Target, a bacterial rhodanese domain-containing protein: MQSVSRNQTRQMMDEKNDLVVIEALSEESFNDFHLPNAVNVPLNDDFAEEIQQTIPDKETPVLVYCMDAECHASEKAGQKMEELGYANVFDYEAGKMDWKEAGLPISS

Starting antibody Fv: VH: EVQLEESGPELVRPGTSVKISCKASGYTFTNKSMGWVKQRPGHGFEWIGDINPRLGKTTNNEKFRGKAILTADTSSSTAYMQLSSLTSEDSAVYFCARLRHMEYSMEYWGQGTSVTVSS VL: DIVLTQAAFSNPVTLGASASISCRSSKSLLNVLGYNSLYWYLQKPGQSPQLLIYQASNRASGAPDRFSGSGSGTDFTLRISRVEAEDVGVYYCAQGVGRTTTFGGGTKLEIK

Structure prediction before any mutation:
């Protein structure tokens, strides 16, 4: 699992047609705001089943994020994905607060 | 095994349109993006664009803006390219190709569709 | 705007000898994730292209092991050891840095 910066995240989102962006937070947090085109898969007991239904191809590139640098949900979600066999998992550790504070586009 | 079967040769008149199909088998169609390239003698290959069939999202070469429209039908596992306002410069062999993730390398190719524009 | 330059013809080679084909890029092909986005294709006469090498040096599935790729940044080489008659065709390099793909002009391999 590779950690990625804000700039790497932005470039991957612009350049990779197959990239799936996953927010590993609650539905309430996702509805508040999220990265453009992100899909919400909360890190809960159903995560393993839900992520495999959402992304059935284990070679699909996946970027996971959560709230901020103090949030570990994206790291844990990414580790679970690697255990499930996902080959291309990236962790945007600085999270959606870093994205928003940089003035980048958000959705809700 | 992965197979991409393109529609047959087209002989068309200038100013018309043509729609080329690329039917995929041997993998789950929505898992991989499909690219399109043009080959003319003496001009090599030109990338036209690609489509993510799950999202319907396209990335297009600016040179082909307004010329080529890429679509996909997930129910039939078929990608399409429509070429419009045809001129003799559009006479070429057109390939579809399945892309590798993270990079735009073309891992599996269709057999090619010959388009001939003549009056 | 990335231009890939190839010579139109390789030096003719005898069967069983080695051949090298060069590709030069106008800009670095190293992407933001740290790999070179350079690919090699072979188009045999009357056939569709086939992927031989991806990420500059990784051999594609189905490519014979006598094909190898090397290079970094702007200068890349495809090497063919023990050339066989079936290797006749045009070899294209291609790049996928960023949102666009471009191809070199192709190098025709000739057997003497």
């Amino acid at each position: 699992m590779q950690s990625v910066s804000r700039n790497q995240t932005r470039q991957m989102m612009d350049e990779k047609n197959d990239l799936v962006v996953i927010e590993a937070l609650s539905e309430e947090s996702f509805n508040d705001f999220h990265l453009p085109n992100a899909v919400n898969v909360p890190l809960n007991d159903d995560f393993a089943e839900e992520i495999q239904q959402t992304i059935p191809d284990k070679e699909t590139p996946v970027l996971v994020y959560c709230m901020d640098a103090e949030c570990h949900a994206s790291e844990k979600a990414g580790q679970k994905m690697e255990e499930l066999g996902y080959a291309n998992v990236f962790d945007y550790e600085a999270g959606k607060m870093d994205w928003k504070e940089a003035g980048l586009p958000i959705s809700s | 095994e992965v197979q991409l079967e393109e529609s047959g040769p087209e002989l068309v008149r200038p100013g018309t349109s043509v729609k080329i199909s690329c039917k995929a088998s041997g993998y789950t169609f929505t898992n991989k993006s499909m690219g399109w390239v043009k080959q003319r003698p003496g001009h090599g290959f030109e990338w036209i664009g690609d489509i993510n069939p799950r999202l319907g999202k396209t990335t297009n070469n600016e040179k082909f803006r307004g010329k080529a429209i890429l679509t996909a039908d997930t129910s039939s596992s078929t990608a399409y390219m429509q070429l419009s306002s045809l001129t003799s410069e559009d006479s070429a062999v057109y390939f579809c190709a399945r892309l590798r993730h993270m990079e735009y390398s073309m891992e599996y190719w269709g057999q090619g569709t010959s388009v001939t524009v003549s009056s | 705007d990335i231009v890939l330059t190839q010579a139109a013809f390789s030096n003719p080679v005898t069967l069983g000898a080695s051949a090298s084909i060069s590709c030069r890029s106008s800009k670095s092909l190293l992407n933001v994730l740290g790999y070179n986005s350079l690919y090699w294709y072979l188009q045999k006469p009357g056939q569709s292209p086939q992927l031989l090498i991806y990420q500059a040096s990784n051999r594609a599935s189905g490519a014979p092991d006598r094909f190898s790729g090397s290079g970094s940044g702007t200068d890349f080489t495809l090497r063919i050891s023990r050339v066989e008659a079936e290797d006749v065709g045009v070899y294209y390099c291609a790049q996928g840095v960023g949102r666009t793909t471009t191809f070199g002009g192709g190098t025709k391999l000739e057997i003497k």

The site centred on the target's E15–D18 and P56–P61 loops, with helical Q8, Q11 and M12 and strand residue F90 also contributing. Antibody residues are marked HC (heavy chain) or LC (light chain) and numbered sequentially along each chain; unmarked residues are the target's. All structures and binding changes were computed, not measured in the lab.

## Step 1: HC 31, HC 50, LC 33

With HC N31→I, HC D50→S and LC L33→E, the modelled interface deteriorated sharply. The original residues had, respectively, packed against D57, hydrogen-bonded to N17, and rested on M12 and F90. A carboxylate probably suited that last, hydrophobic patch poorly, but no reliable pose emerged to check this.

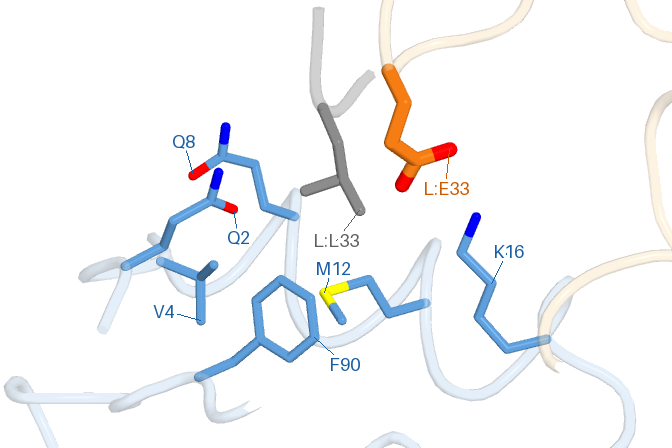
LC L33→E near M12 and F90, with the old side chain gray, the new one orange and target residues blue. In every panel, a dashed line is a polar contact in that particular model; a bond that most other predictions lack is treated as absent in the text.

## Step 2: HC 102

HC M102→L left the modelled interface essentially unchanged and was not kept. In CDR-H3, leucine preserved methionine's packing on P61, N88 and F90 and its backbone hydrogen bond to K16. It added another to D18, while LC R99 lost its bond to D14. Either hydrophobic side chain seemed to fit.

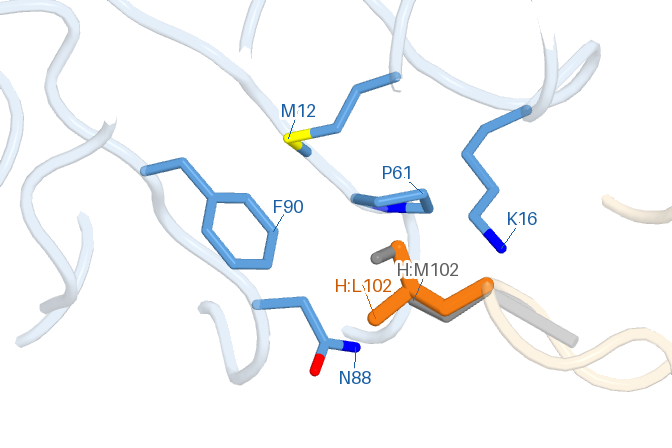
HC M102→L beside P61, N88 and F90.

## Step 3: HC 31, HC 55, HC 104

HC N31→F, HC L55→M and HC Y104→F improved the modelled interface and gave a new running best. HC F31 extended the CDR-H1 contact from D57 to P56. Where tyrosine had only grazed the E15–N17 stretch, HC F104 packed against K16, N17 and D18. HC 55 lost its faint contact with N17, and HC T59 its hydrogen bond there. Broader aromatic packing plausibly outweighed these losses, though no substitution was tested alone.

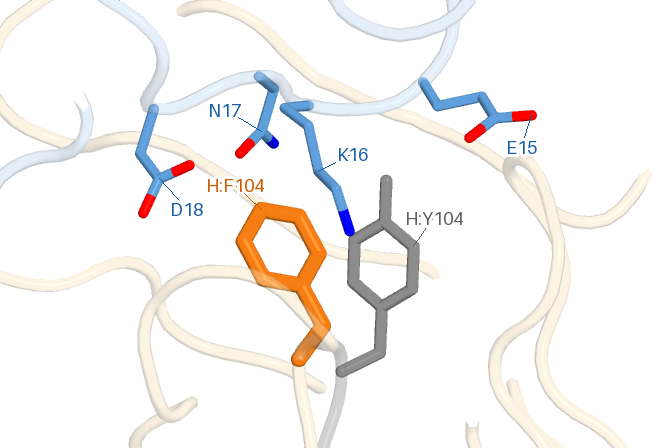
HC Y104→F beside E15, K16, N17 and D18.

## Step 4: HC 101, HC 104

The modelled interface deteriorated greatly with HC H101→T and HC F104→Q. Histidine had linked both target loops by hydrogen-bonding to D18 and D57; the shorter threonine only packed on E59 and P61. Glutamine found no lasting contact in place of the ring. Either loss could have been responsible.

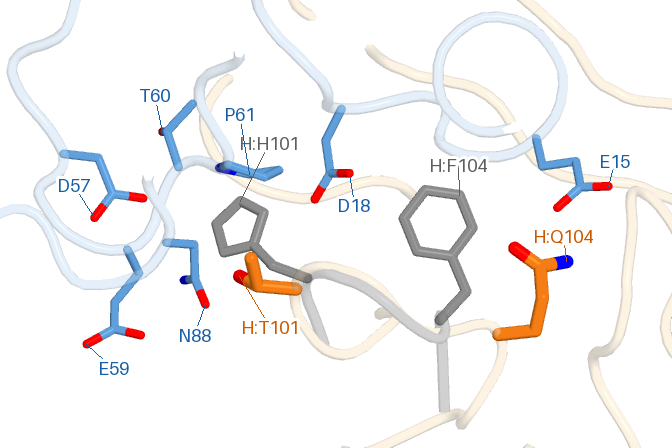
HC H101→T and HC F104→Q with D18, D57, E59 and P61.

## Step 5: HC 104, HC 107

After HC F104→R and HC E107→D, the modelled interface deteriorated. Arginine did not maintain the ring's contacts with K16, N17 and D18. HC 107 had no persistent contact in either form, making lost packing the likelier cause.

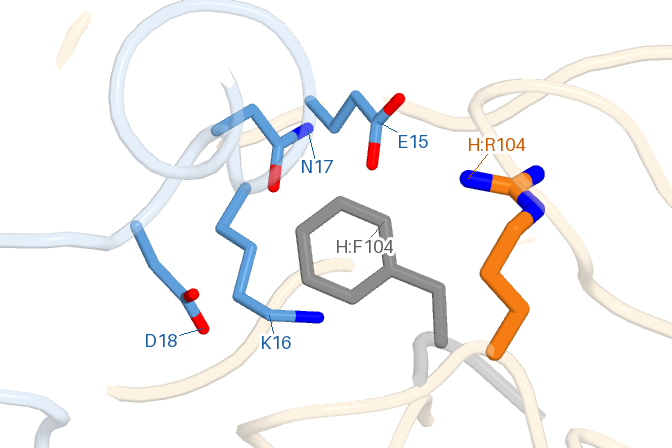
HC F104→R near K16, N17 and D18.

## Step 6: LC 33, LC 99

Pairing LC L33→E with LC R99→L made the modelled interface deteriorate severely. No dependable pose remained. The substitutions removed the leucine on M12 and F90 and the arginine bonded to the D14 backbone. The resemblance to step 1 cast suspicion on LC E33 without isolating it.

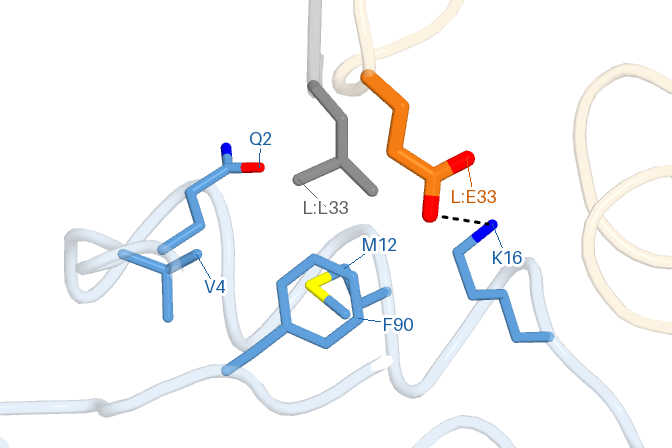
LC L33→E near M12, K16 and F90.

## Step 7: HC 103, HC 104

HC E103→D and HC F104→G caused the modelled interface to deteriorate. Both acids at HC 103 merely brushed K16. Glycine gave up the packing on K16, N17 and D18 and may also have loosened CDR-H3.

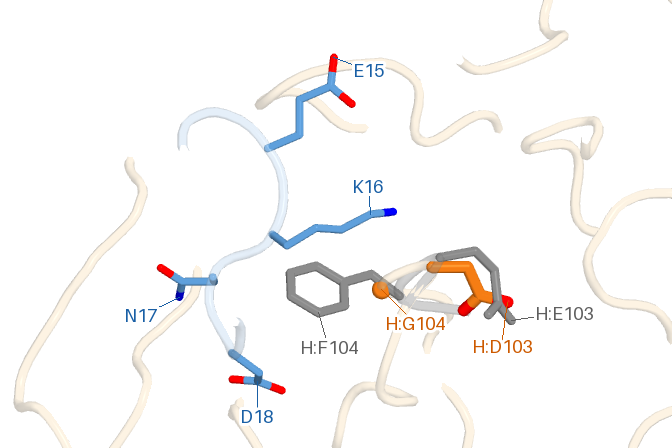
HC E103→D and HC F104→G beside the E15–D18 loop.

## Step 8: LC 32, LC 99

The modelled interface improved with LC V32→A and LC R99→K, and this design became the running best. In CDR-L1, alanine kept the backbone hydrogen bond to Q8, added one to E15, and packed on Q11 and M12 instead of Q8 and Q11. The smaller side chain may have let the loop settle closer. In CDR-L3, lysine still lay against D14 but lacked arginine's hydrogen bond. Their separate contributions were unresolved.

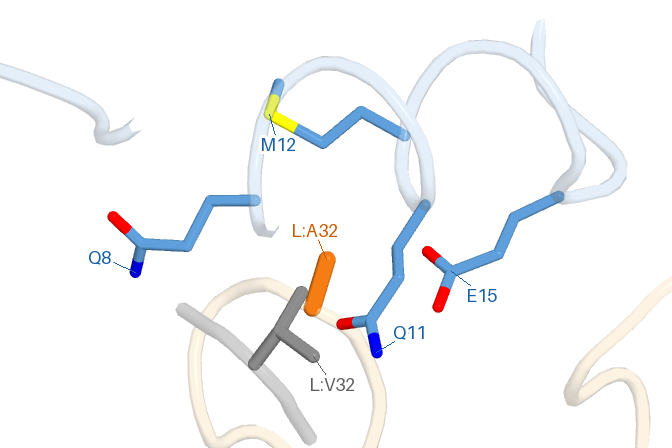
LC V32→A with Q8, Q11, M12 and E15.

## Step 9: HC 31, HC 32, LC 32

Under HC F31→M, HC K32→Y and LC A32→D, the modelled interface deteriorated markedly. Methionine touched D57 and T60 but left P56. Tyrosine replaced a salt bridge to E59 with a hydrogen bond to D57. Aspartate lost the backbone bonds to Q8 and E15 and the M12 contact. Removing a positive charge and adding a negative one, both near target acids, probably hurt.

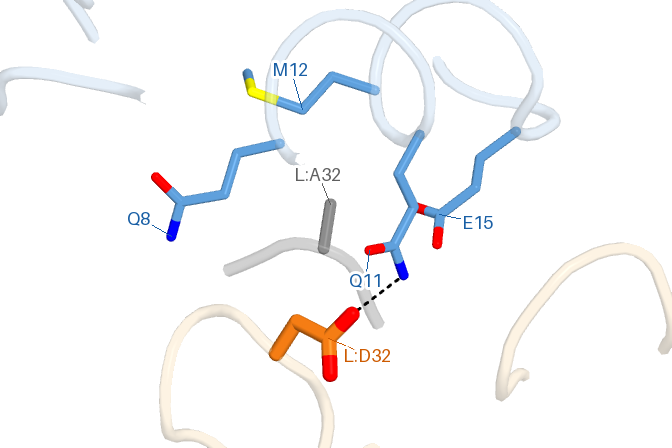
LC A32→D with Q8, Q11, M12 and E15.

## Step 10: HC 31, HC 101, LC 98

HC F31→Y, HC H101→L and LC G98→D together made the modelled interface deteriorate steeply. Leucine could not supply histidine's side-chain bonds to D18 and D57. The other substitutions altered the ring on P56 and a glycine bonded backbone to backbone with K16. With no trustworthy pose, the cause stayed uncertain.

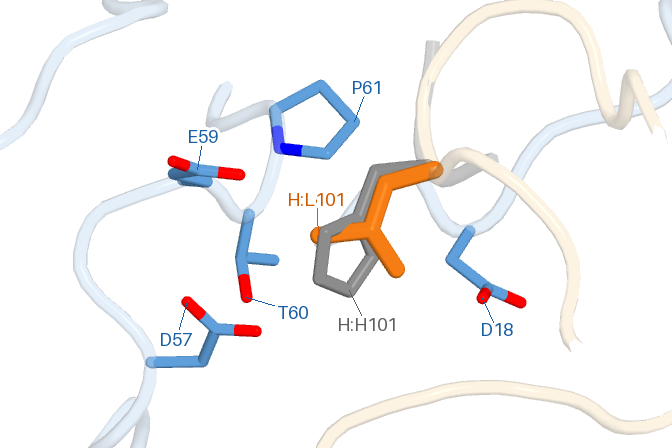
HC H101→L among D18, D57, E59, T60 and P61.

## Step 11: HC 33, HC 104

A large deterioration of the modelled interface followed HC S33→N and HC F104→D. Asparagine scarcely reached D18, to which serine had hydrogen-bonded. Aspartate formed a salt bridge with K16 but lost the packing on N17 and D18, and HC H101 lost its backbone bond to D18. The new ion pair apparently could not compensate.

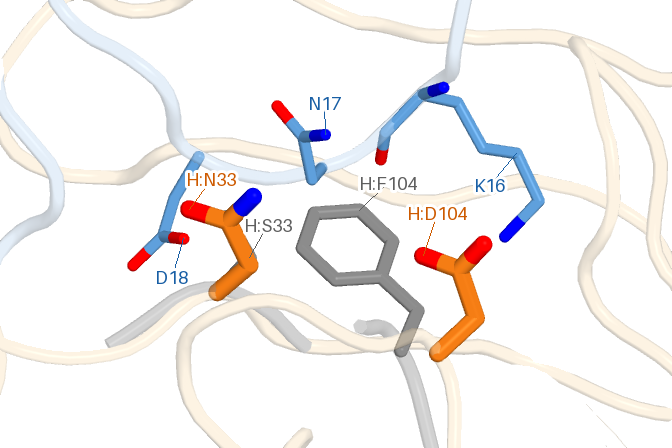
HC S33→N and HC F104→D beside K16, N17 and D18.

## Step 12: HC 52, HC 54

The modelled interface held about level with HC N52→S and HC R54→K, which were not retained. In CDR-H2, serine lost a marginal contact with D18, and lysine lacked arginine's hydrogen bonds to the Q53 and T54 backbone. Those bonds seemed dispensable, although new HC M102 packing on M12 and N17 may have offset the losses.

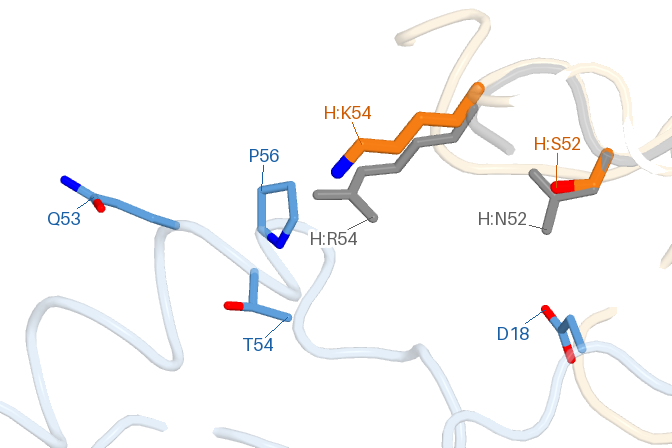
HC N52→S and HC R54→K near D18, Q53 and T54.

## Step 13: HC 104, LC 31

With HC F104→V and LC N31→S, the modelled interface deteriorated heavily. Valine made no stable contact, suggesting that hydrophobicity without the ring's reach was insufficient. Serine lost only a slight contact with E15. Farther away, HC F31 left P56 and the bridge from HC K32 to E59 broke.

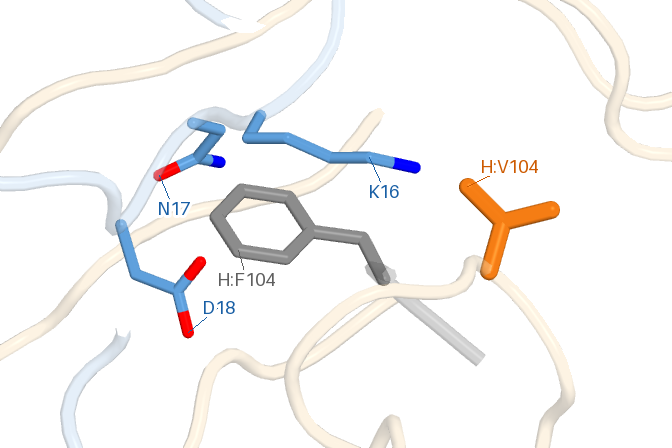
HC F104→V near K16, N17 and D18.

## Step 14: LC 96, LC 98, LC 100

The CDR-L3 substitutions LC G96→E, LC G98→P and LC T100→R led the modelled interface to deteriorate drastically. Previously, LC G98 had bonded to the K16 backbone, LC T100 had skimmed K16, and LC G96 had made no regular contact. Replacing the glycines may have distorted the loop, but the pose was too uncertain to tell.

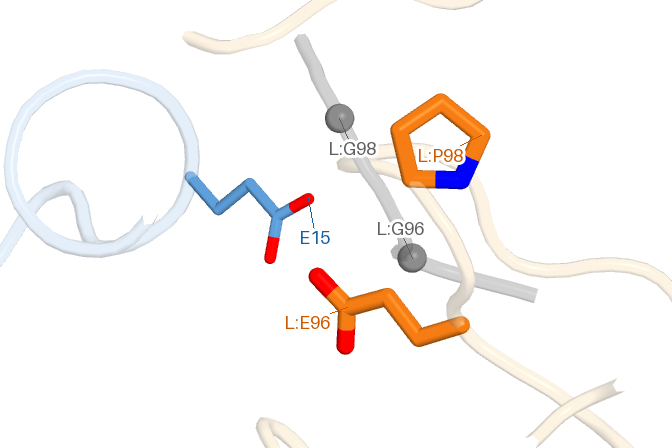
LC G96→E and LC G98→P with E15.

## Step 15: HC 33

HC S33→R alone improved the modelled interface and was carried into the running best. Serine's hydrogen bond to D18 became a salt bridge, and HC E103 gained a backbone bond to K16. Charge pairing with D18 apparently outweighed the loss of HC W47's packing and HC D50's salt bridge at K16.

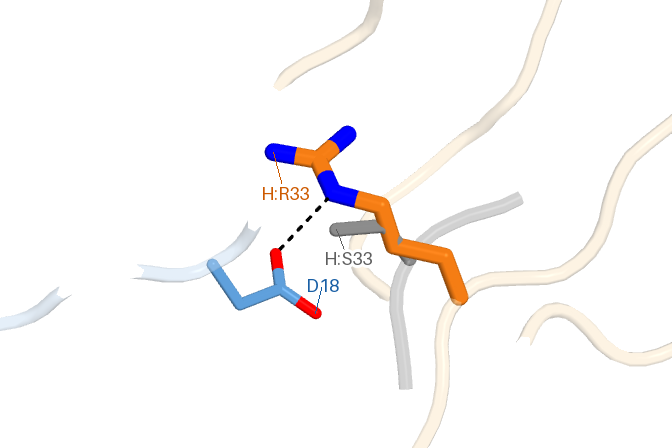
HC S33→R beside D18.

## Step 16: HC 33

On HC R33→L, the modelled interface deteriorated substantially. Leucine packed on N17 and D18 but could not form the salt bridge. The pose shifted, and the backbone bonds from HC H101 to D18 and HC E103 to K16 disappeared. This position appeared to need a well-placed partner for the carboxylate rather than bulk.

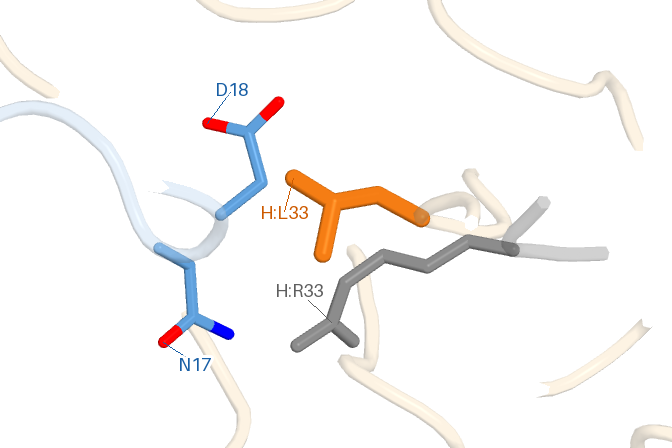
HC R33→L beside N17 and D18.

## The resulting design

The overall best came from step 15: VH: EVQLEESGPELVRPGTSVKISCKASGYTFTFKRMGWVKQRPGHGFEWIGDINPRMGKTTNNEKFRGKAILTADTSSSTAYMQLSSLTSEDSAVYFCARLRHMEFSMEYWGQGTSVTVSS VL: DIVLTQAAFSNPVTLGASASISCRSSKSLLNALGYNSLYWYLQKPGQSPQLLIYQASNRASGAPDRFSGSGSGTDFTLRISRVEAEDVGVYYCAQGVGKTTTFGGGTKLEIK

It carried HC N31→F, HC S33→R, HC L55→M, HC Y104→F, LC V32→A and LC R99→K. Its modelled interface was far better than the starting one, though predicted with only moderate confidence.

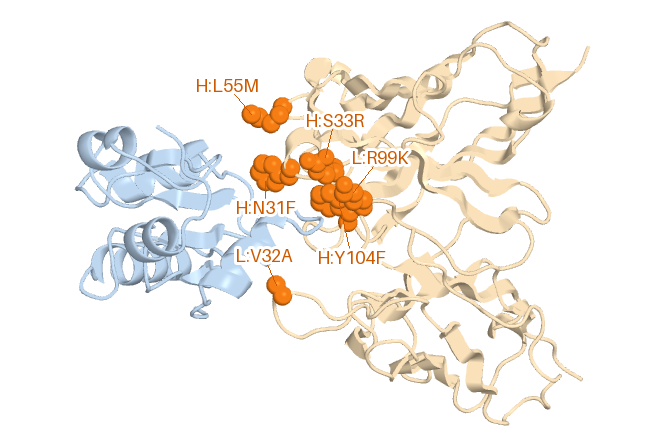
The final complex, with the target pale blue, the binder pale orange and side chains differing from the start as orange spheres.

The predictions favored positive or hydrogen-bonding partners for the target's acids: arginine at HC 33 for D18, lysine at HC 32 for D57 and E59, and histidine at HC 101 spanning D18 and D57. They also favored phenylalanine at HC 104 against K16–D18 and at HC 31 against P56, methionine or leucine at HC 102 against P61, a small alanine at LC 32, and leucine at LC 33 on M12 and F90.

They disfavored leucine at HC 33, the non-aromatic replacements tried at HC 104, acids at LC 32 or LC 33, and replacing HC H101 or the CDR-L3 glycines. Only the preferences at HC 33 and HC 102 rested on single substitutions; the rest were inferred from combined changes.